A methionine on a β-strand, flanked by lysines and followed closely by a valine-glycine turn, lay at the centre of this site on an RNA-binding protein from Methanomicrobia. The binder was a nanobody. All structures and outcomes here came from a structural model and remain likely but untested predictions.

Target sequence: MCEFTVFLENDGSREKIAKNVVKAKLKEGVVTLMDVGGNLTKVEKASILTVDTLMQELILKKET

Starting nanobody: QVQLQESGGGLVQAGGSLRLSCAGSGRIFDTDAHAWFRQAPGKEREFVSSIHLFYAFTVYRDSVKGRFTIARDNAANAVYLQMNSLKPEDTAVYYCAAVDFDEEAQYWGQGTQVTVSS

This is the structural model for those sequences.
């Protein structure tokens, strides 16, 4: 299905921060995620590093 | 701004059916997703079902798959939850919610009681 697992990458390691995500946006350094239940998650000071459609993974990077 | 009001709850015997309605005061079809949640006494609120504006994509909690159907009616500015083959475990207050992804906002109704007797 089109549901993504979202990771936050920090110094070469990845932490899973959300699953079943169906929407993501980046606005003014904040990534907002929406899962299948409509739950919203905000990741401050972050950007989008990788969108992998084969593995259904979204990798975010913390901005400094 | 979206204001939501649920209706259609009530008392029904196990095996019976109810249809819940969630009416919006704004243009409810302009929101990204509509969801139903439920909360039984002494328990945390749990996800039941959602319908997403794009593609009419639907999601169900495993325990209600095949028994519940979520649908949206844009002309009526409403979202429905058809609940068939009801079980006592489905007893809860049911809440509808809408999500506006652009505004990063979630809106909730007041809830409607569903009671399934054995």
């Amino acid at each position: 299905m089109c549901e993504f697992t979202v990771f936050l990458e920090n110094d070469g390691s990845r932490e899973k921060i959300a699953k079943n995500v169906v929407k993501a946006k980046l606005k003014e350094g904040v990534v907002t995620l929406m899962d299948v239940g409509g739950n919203l998650t905000k990741v401050e000071k972050a950007s989008i590093l990788t969108v992998d459609t084969l593995m259904q993974e979204l990798i975010l990077k913390k901005e400094t | 701004q979206v204001q939501l009001q649920e209706s259609g709850g009530g008392l029904v015997q196990a095996g019976g059916s109810l249809r819940l309605s969630c009416a919006g005061s704004g243009r409810i079809f302009d929101t990204d997703a509509h969801a139903w949640f439920r909360q039984a006494p002494g328990k945390e609120r749990e996800f039941v079902s959602s319908i997403h504006l794009f593609y009419a994509f639907t999601v169900y909690r495993d325990s209600v798959k095949g028994r519940f159907t979520i649908a949206r009616d844009n002309a009526a500015n409403a979202v429905y939850l058809q609940m068939n083959s009801l079980k006592p475990e489905d007893t809860a207050v049911y809440y509808c919610a809408a999500v506006d992804f652009d505004e990063e906002a979630q809106y909730w109704g007041q809830g409607t009681q569903v009671t399934v007797s054995s």

Numbering is sequential along each chain and follows no antibody scheme. Initially, the binder's Ala33 in CDR1 and Val99 and Phe101 in CDR3 gathered around that methionine, target Met34, while CDR2 faced target Val36. Each variant was made from the best design so far, the parent, and compared with it.

The combination p.Ser50Ile, p.Phe57Glu and p.Val99Leu was predicted to bind far worse. It removed a CDR2 hydroxyl bonded to the backbone of target Val36, put a charge where a ring had met target Met1, and enlarged a side chain facing target Met34. The variant could not be placed reliably, so its contacts offered no explanation.

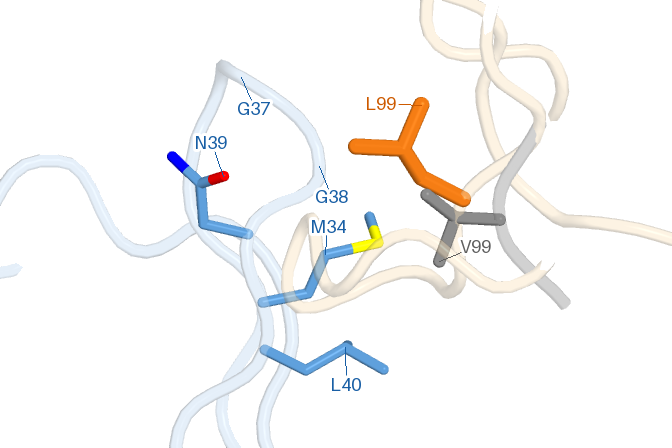
The p.Val99Leu variant laid onto the parent's pose near target Met34, Gly38 and Leu40, with the old side chain gray, the new one orange and target residues blue. Each close-up shows one of several predicted models, with close polar atoms joined by dashes; the text follows the consensus of the predictions, so the two can differ.

In CDR3, p.Asp102Glu with p.Gln106Met left predicted binding about the same. Binder residue 102 kept its main-chain hydrogen bond to target Lys25, and Met106 settled against target Gly38, which the glutamine had only grazed. The parent was retained.

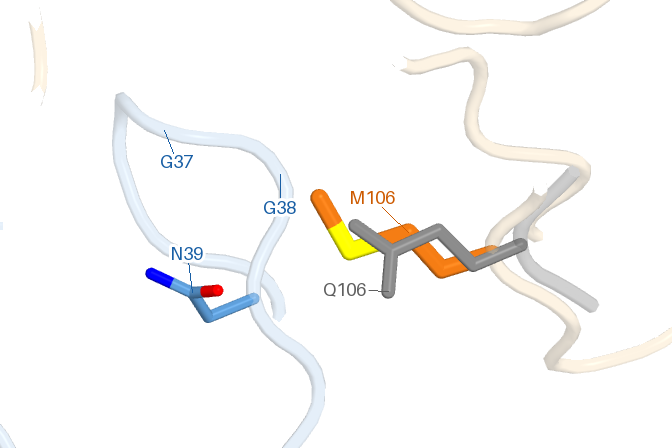
The p.Gln106Met mutation beside target Gly37, Gly38 and Asn39.

A variant carrying p.Ala33Leu and p.His52Phe was expected to be a stronger binder. Where alanine had reached only target Met34, leucine also covered Val36, Gly37 and Gly38. In CDR2, phenylalanine traded histidine's hydrogen bond to the target's Val36 backbone for packing against Val22 and Met34. Broader nonpolar coverage probably outweighed the lost bond, though neither mutation could be credited alone. Both were carried forward.

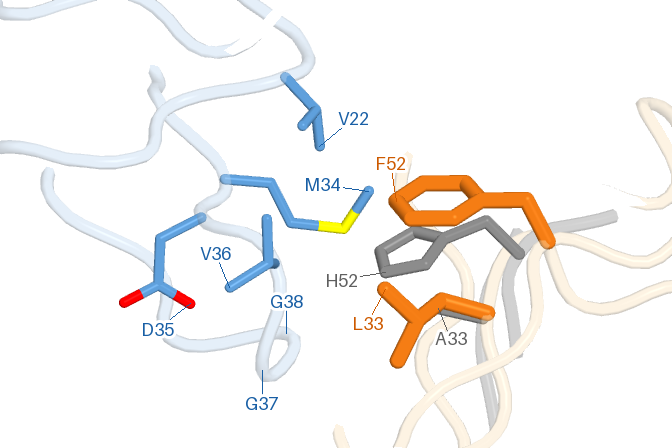
The p.His52Phe and p.Ala33Leu mutations with target Val22, Met34 and Val36 to Gly38.

With p.Phe101Leu, the nanobody was predicted to bind far worse. The parent's ring had lain across target Lys23, Ala24, Lys25, Thr32, Met34 and Leu40. Leucine may have been unable to span that patch, but there was no trustworthy pose to inspect.

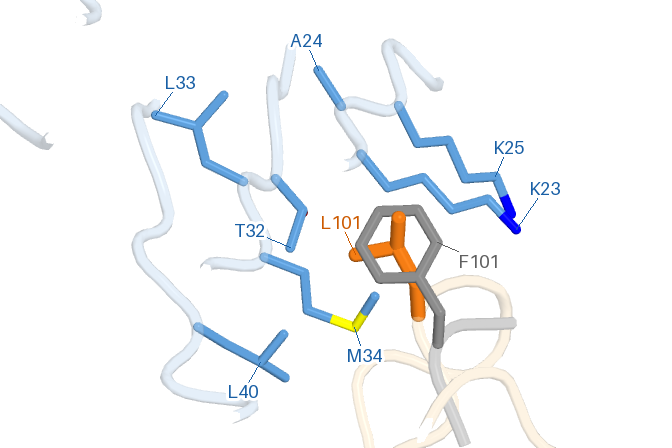
The p.Phe101Leu mutation among target Lys23, Lys25, Met34 and Leu40.

Pairing p.Tyr55Trp with p.Phe101Arg gave an expected weaker binder. Neither aromatic at CDR2 position 55 engaged the target steadily. Arg101 merely brushed target Lys23 and Lys25, whose like charges may have repelled it. The binder's Asp102 and Glu103 gained salt bridges to those lysines, while its Glu104 lost one.

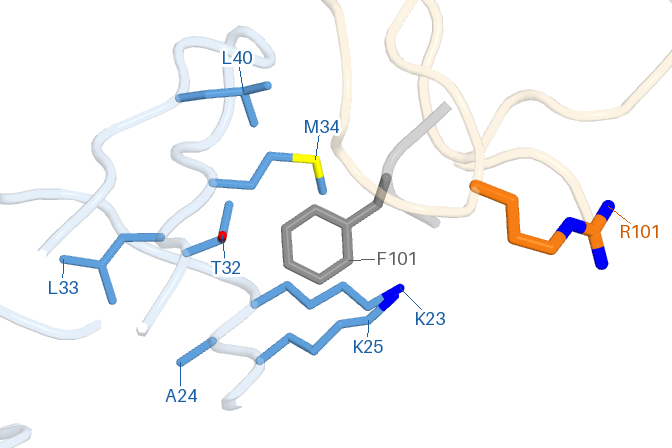
The p.Phe101Arg mutation near target Lys23, Lys25 and Met34.

The p.Phe101Glu variant was predicted to bind worse. Glutamate only skimmed target Lys25, which lost its bonds to binder Asp102 and Glu104. A complementary charge apparently could not replace a ring lying along the lysines' hydrocarbon stems.

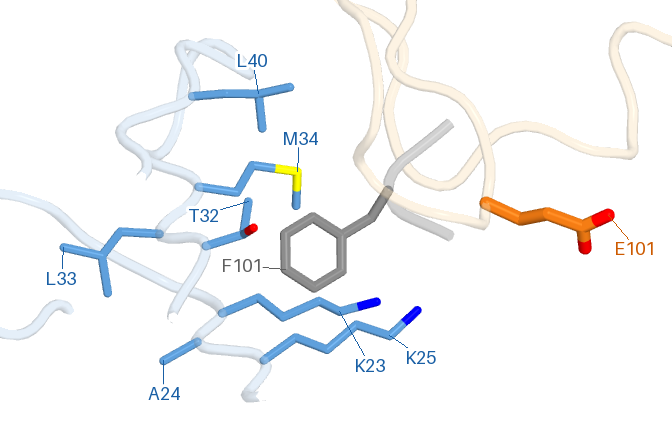
The p.Phe101Glu mutation near target Lys23, Lys25 and Thr32.

Together, p.Asp32Asn and p.Val99Asn made little difference to predicted binding and were not kept. The CDR1 salt bridge to target Lys23 disappeared, and binder residue 99 let go of target Met34. New packing of binder Phe47 and Glu104 against target Val36 and Leu40, respectively, may have compensated.

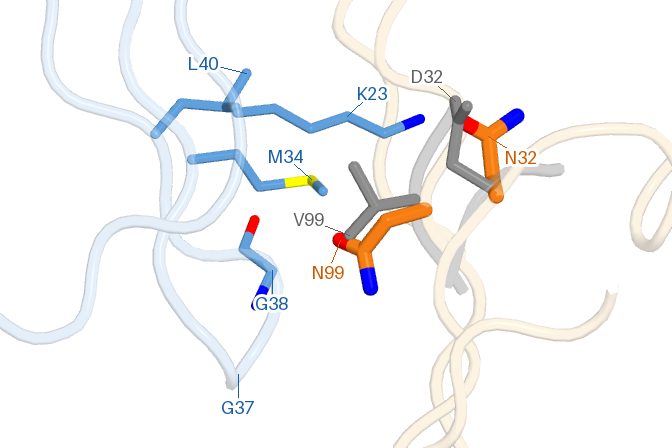
The p.Val99Asn and p.Asp32Asn mutations with target Lys23, Met34 and Gly38.

Combining p.Ser50Ala and p.Asp102Phe was expected to yield a weaker binder. Alanine could not make serine's hydrogen bond to the target's Val36 backbone, whereas Phe102 preserved the main-chain bond to target Lys25. The missing hydroxyl was a plausible cause, although it was not tested alone.

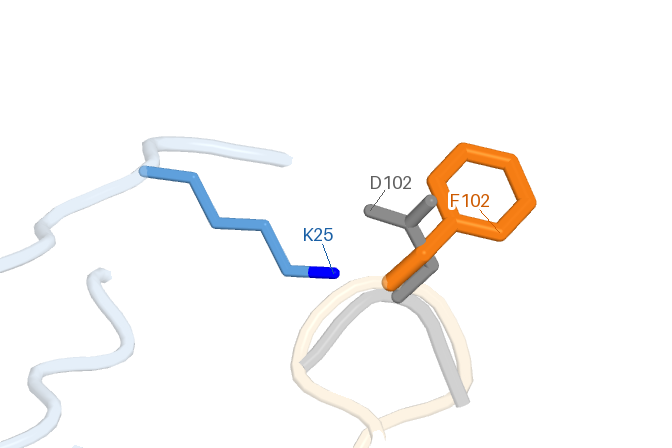
The p.Asp102Phe mutation beside target Lys25.

The p.Phe52Tyr variant was predicted to bind much like the parent, which stayed. Either ring rested against target Val22 and Met34, and the added hydroxyl found no bonding partner on the target.

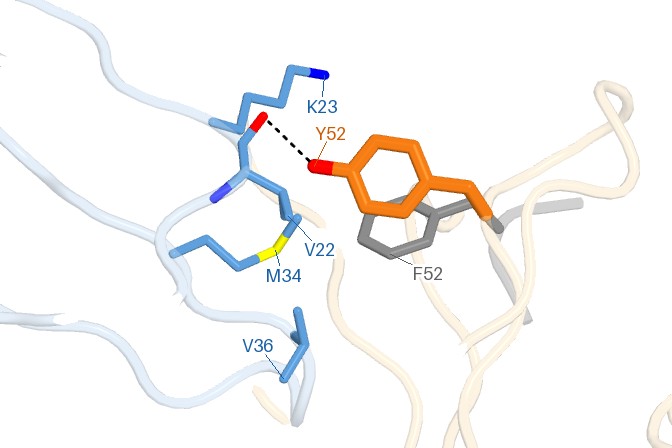
The p.Phe52Tyr mutation with target Val22, Met34 and Val36.

On its own, p.Ser50Asp was expected to make a far weaker binder. Serine had bonded to the backbone of target Val36, and a carboxylate, which cannot donate a hydrogen bond and is costly to bury, probably fitted poorly there. No dependable complex emerged to confirm this.

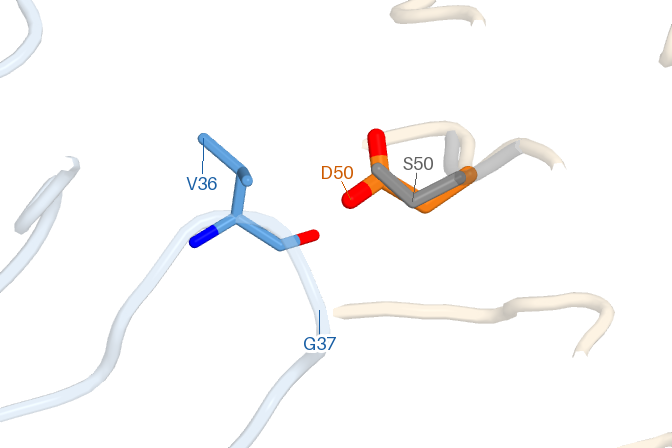
The p.Ser50Asp variant laid onto the parent's pose beside target Val36 and Gly37.

Predicted binding was essentially unchanged by p.Val99Ile. Despite its extra carbon, isoleucine kept the contact with target Gly38 but lost that with Met34. Valine remained in the parent.

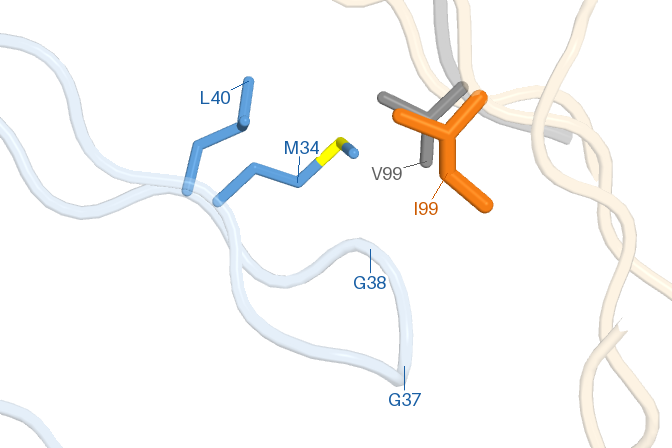
The p.Val99Ile mutation near target Met34, Gly38 and Leu40.

The nanobody with p.Phe101Val was predicted to bind worse. Valine still touched target Lys23, Lys25, Thr32 and Met34 but missed Ala24 and Leu40. Binder residues 101 and 102 also lost their main-chain bonds to target Lys25, suggesting that the ring had helped position the loop.

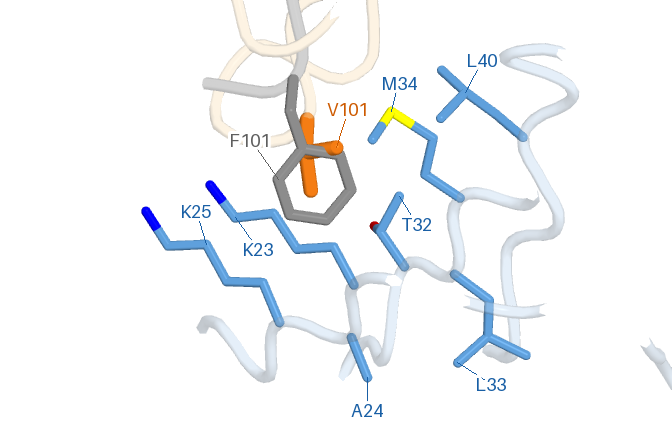
The p.Phe101Val mutation among target Ala24, Lys25, Met34 and Leu40.

A variant with p.Val99Tyr and p.Asp102Leu was expected to be a weaker binder. Tyrosine exchanged target Gly38 for Leu40, and Leu102 kept its main-chain bond. Binder Leu33 came away from target Gly38, and binder Glu104 from target Thr32, perhaps because the bulky ring displaced its neighbours, though either mutation could have contributed.

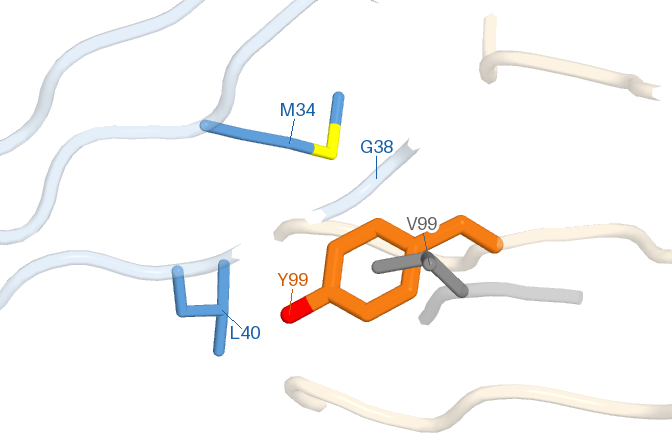
The p.Val99Tyr mutation with target Met34, Gly38 and Leu40.

The pair p.Phe101Tyr and p.Asp102Tyr was predicted to bind worse. Tyr101 retained most of the ring's packing and bonded to the target backbone at Ala24, Lys25 and Thr32, while Tyr102 held its main-chain bond. These contacts did not explain the decline.

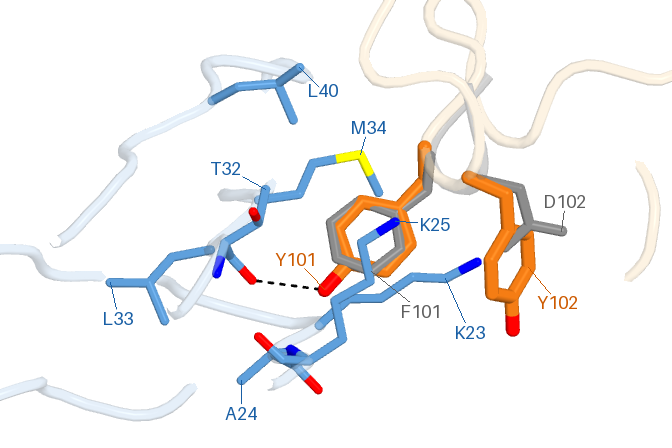
The p.Phe101Tyr and p.Asp102Tyr mutations near target Ala24, Lys25 and Thr32.

When p.Val59Ile accompanied p.Phe101Tyr, a far weaker binder was expected. Val59 in CDR2 had leaned on target Val36, so both mutations enlarged side chains already in contact. Crowding was possible, but the pose was too uncertain to tell.

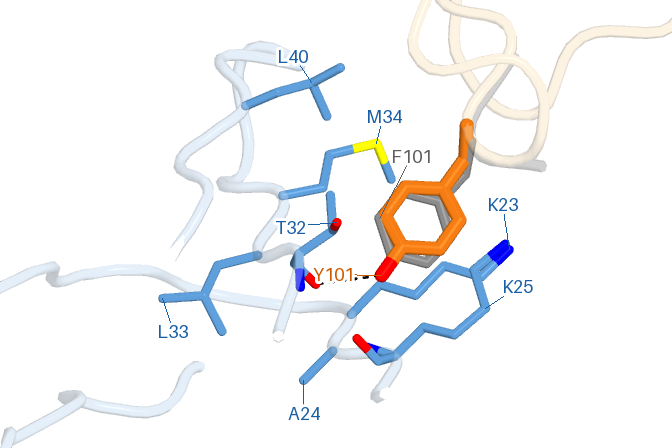
The p.Phe101Tyr mutation with target Lys23, Met34 and Leu40.

The p.Val99Thr variant was predicted to bind better. Threonine, nearly valine's shape, kept the packing against target Met34 and Gly38, reached Leu40 and added a hydrogen bond to the Gly38 backbone. Binder Ala35, Phe47 and Gln106 also gained contacts with the target's turn. Glycine leaves its backbone accessible, which probably suited a compact side chain bearing a hydroxyl. This became the parent.

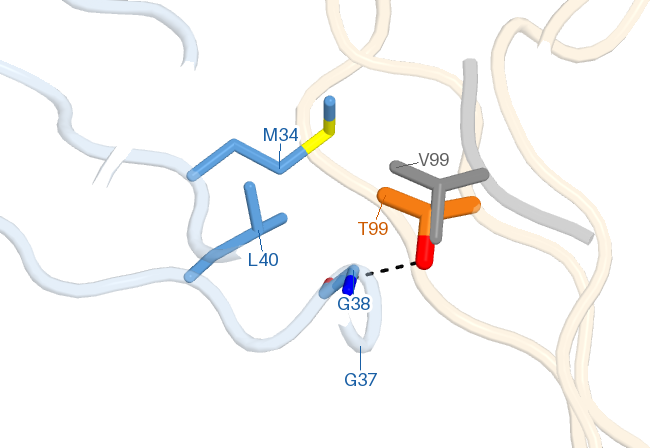
The p.Val99Thr mutation beside target Met34, Gly38 and Leu40.

Adding p.Tyr55Thr, p.Phe57Ile and p.Asp102Glu produced an expected stronger binder. Thr55 made no lasting contact, Ile57 still met target Met1, and Glu102 kept the main-chain bond to target Lys25. Elsewhere in the binder, Phe52 gained target Met1, Leu33 lost target Met34 and Gln106 lost its bond to target Gly37. These shifts did not clearly account for the gain. All three mutations passed into the new parent.

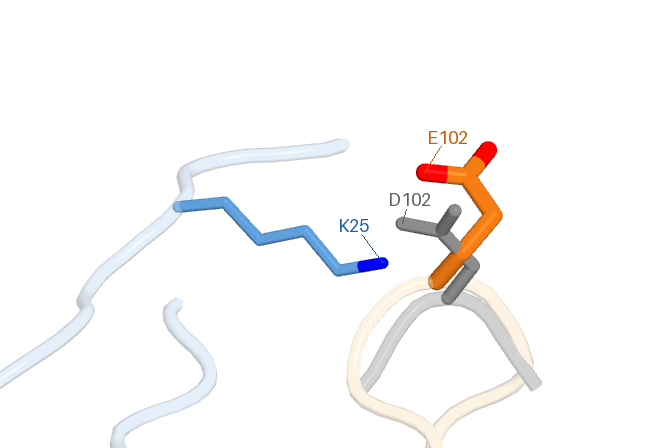
The p.Asp102Glu mutation beside target Lys25.

With p.Thr99Ile, the design was predicted to bind far worse. Isoleucine still touched target Gly38 but gave up the backbone hydrogen bond and the packing against Met34 and Leu40. Binder Ala35 and Phe37 left target Gly37, and binder Gln106 lost its bond to target Asn39. Since isoleucine had earlier matched valine, the loss probably reflected what threonine's hydroxyl and small size had contributed.

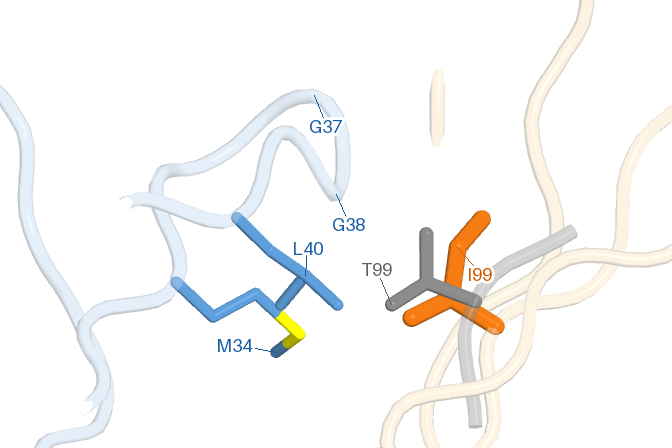
The p.Thr99Ile mutation near target Met34, Gly37, Gly38 and Leu40.

Introduced alone, p.Phe101Tyr was expected to give a weaker binder. Tyrosine again bonded to the target backbone at Ala24, Lys25 and Thr32 while losing the packing against Ala24. Removing water from its hydroxyl may have cost more than those bonds returned.

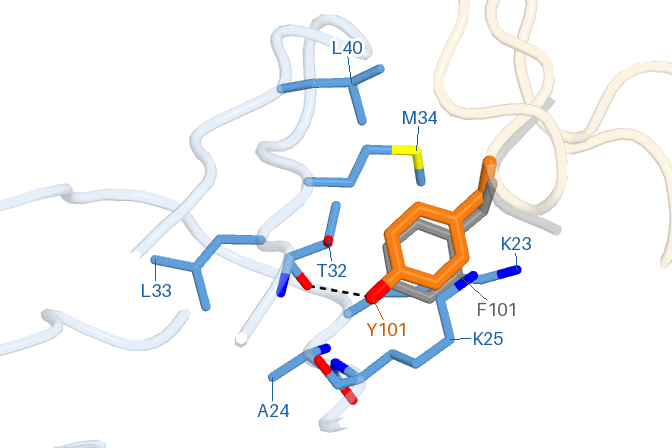
The p.Phe101Tyr mutation among target Ala24, Lys25, Thr32 and Met34.

The best design overall carried p.Ala33Leu, p.His52Phe, p.Tyr55Thr, p.Phe57Ile, p.Val99Thr and p.Asp102Glu, and was predicted to bind far better than the starting nanobody, through a confidently modelled interface.

Final sequence: QVQLQESGGGLVQAGGSLRLSCAGSGRIFDTDLHAWFRQAPGKEREFVSSIFLFTAITVYRDSVKGRFTIARDNAANAVYLQMNSLKPEDTAVYYCAATDFEEEAQYWGQGTQVTVSS

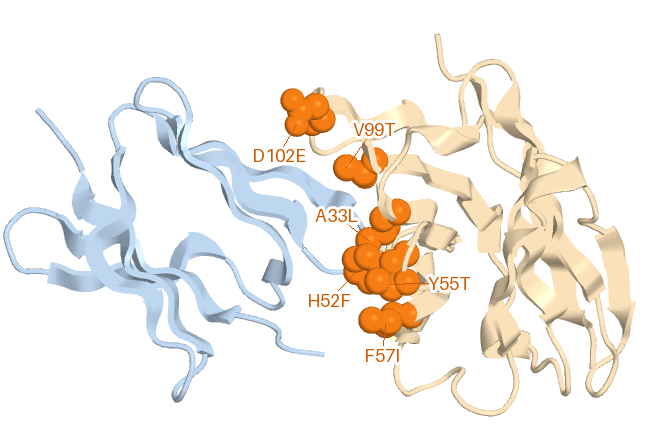
The whole final complex, with the target pale blue, the binder pale orange and side chains that differ from the start as orange spheres.

The predictions favored a binder that covered the surface around target Met34 with nonpolar side chains and met the neighbouring backbone with small hydroxyls. Phe101 was the binder's anchor, and every variant with an aliphatic, charged or tyrosine replacement fared worse. Ser50 and Thr99 supplied the hydroxyls, bonding to target Val36 and Gly38, respectively. Binder Leu33 and Phe52 were favored as a pair, with tyrosine tolerated at 52.

At the rim, binder Asp32 and Glu104 paired with target lysines, although the former appeared dispensable in one double mutant. Binder position 102 bonded through its main chain, yet hydrophobic residues there occurred only in combinations predicted to be weaker, leaving an acid the safer choice. Above all, the predictions argued against replacing the binder's Phe101, giving up its hydroxyls at 50 and 99, or adding bulk or charge at position 50 beside the target's turn.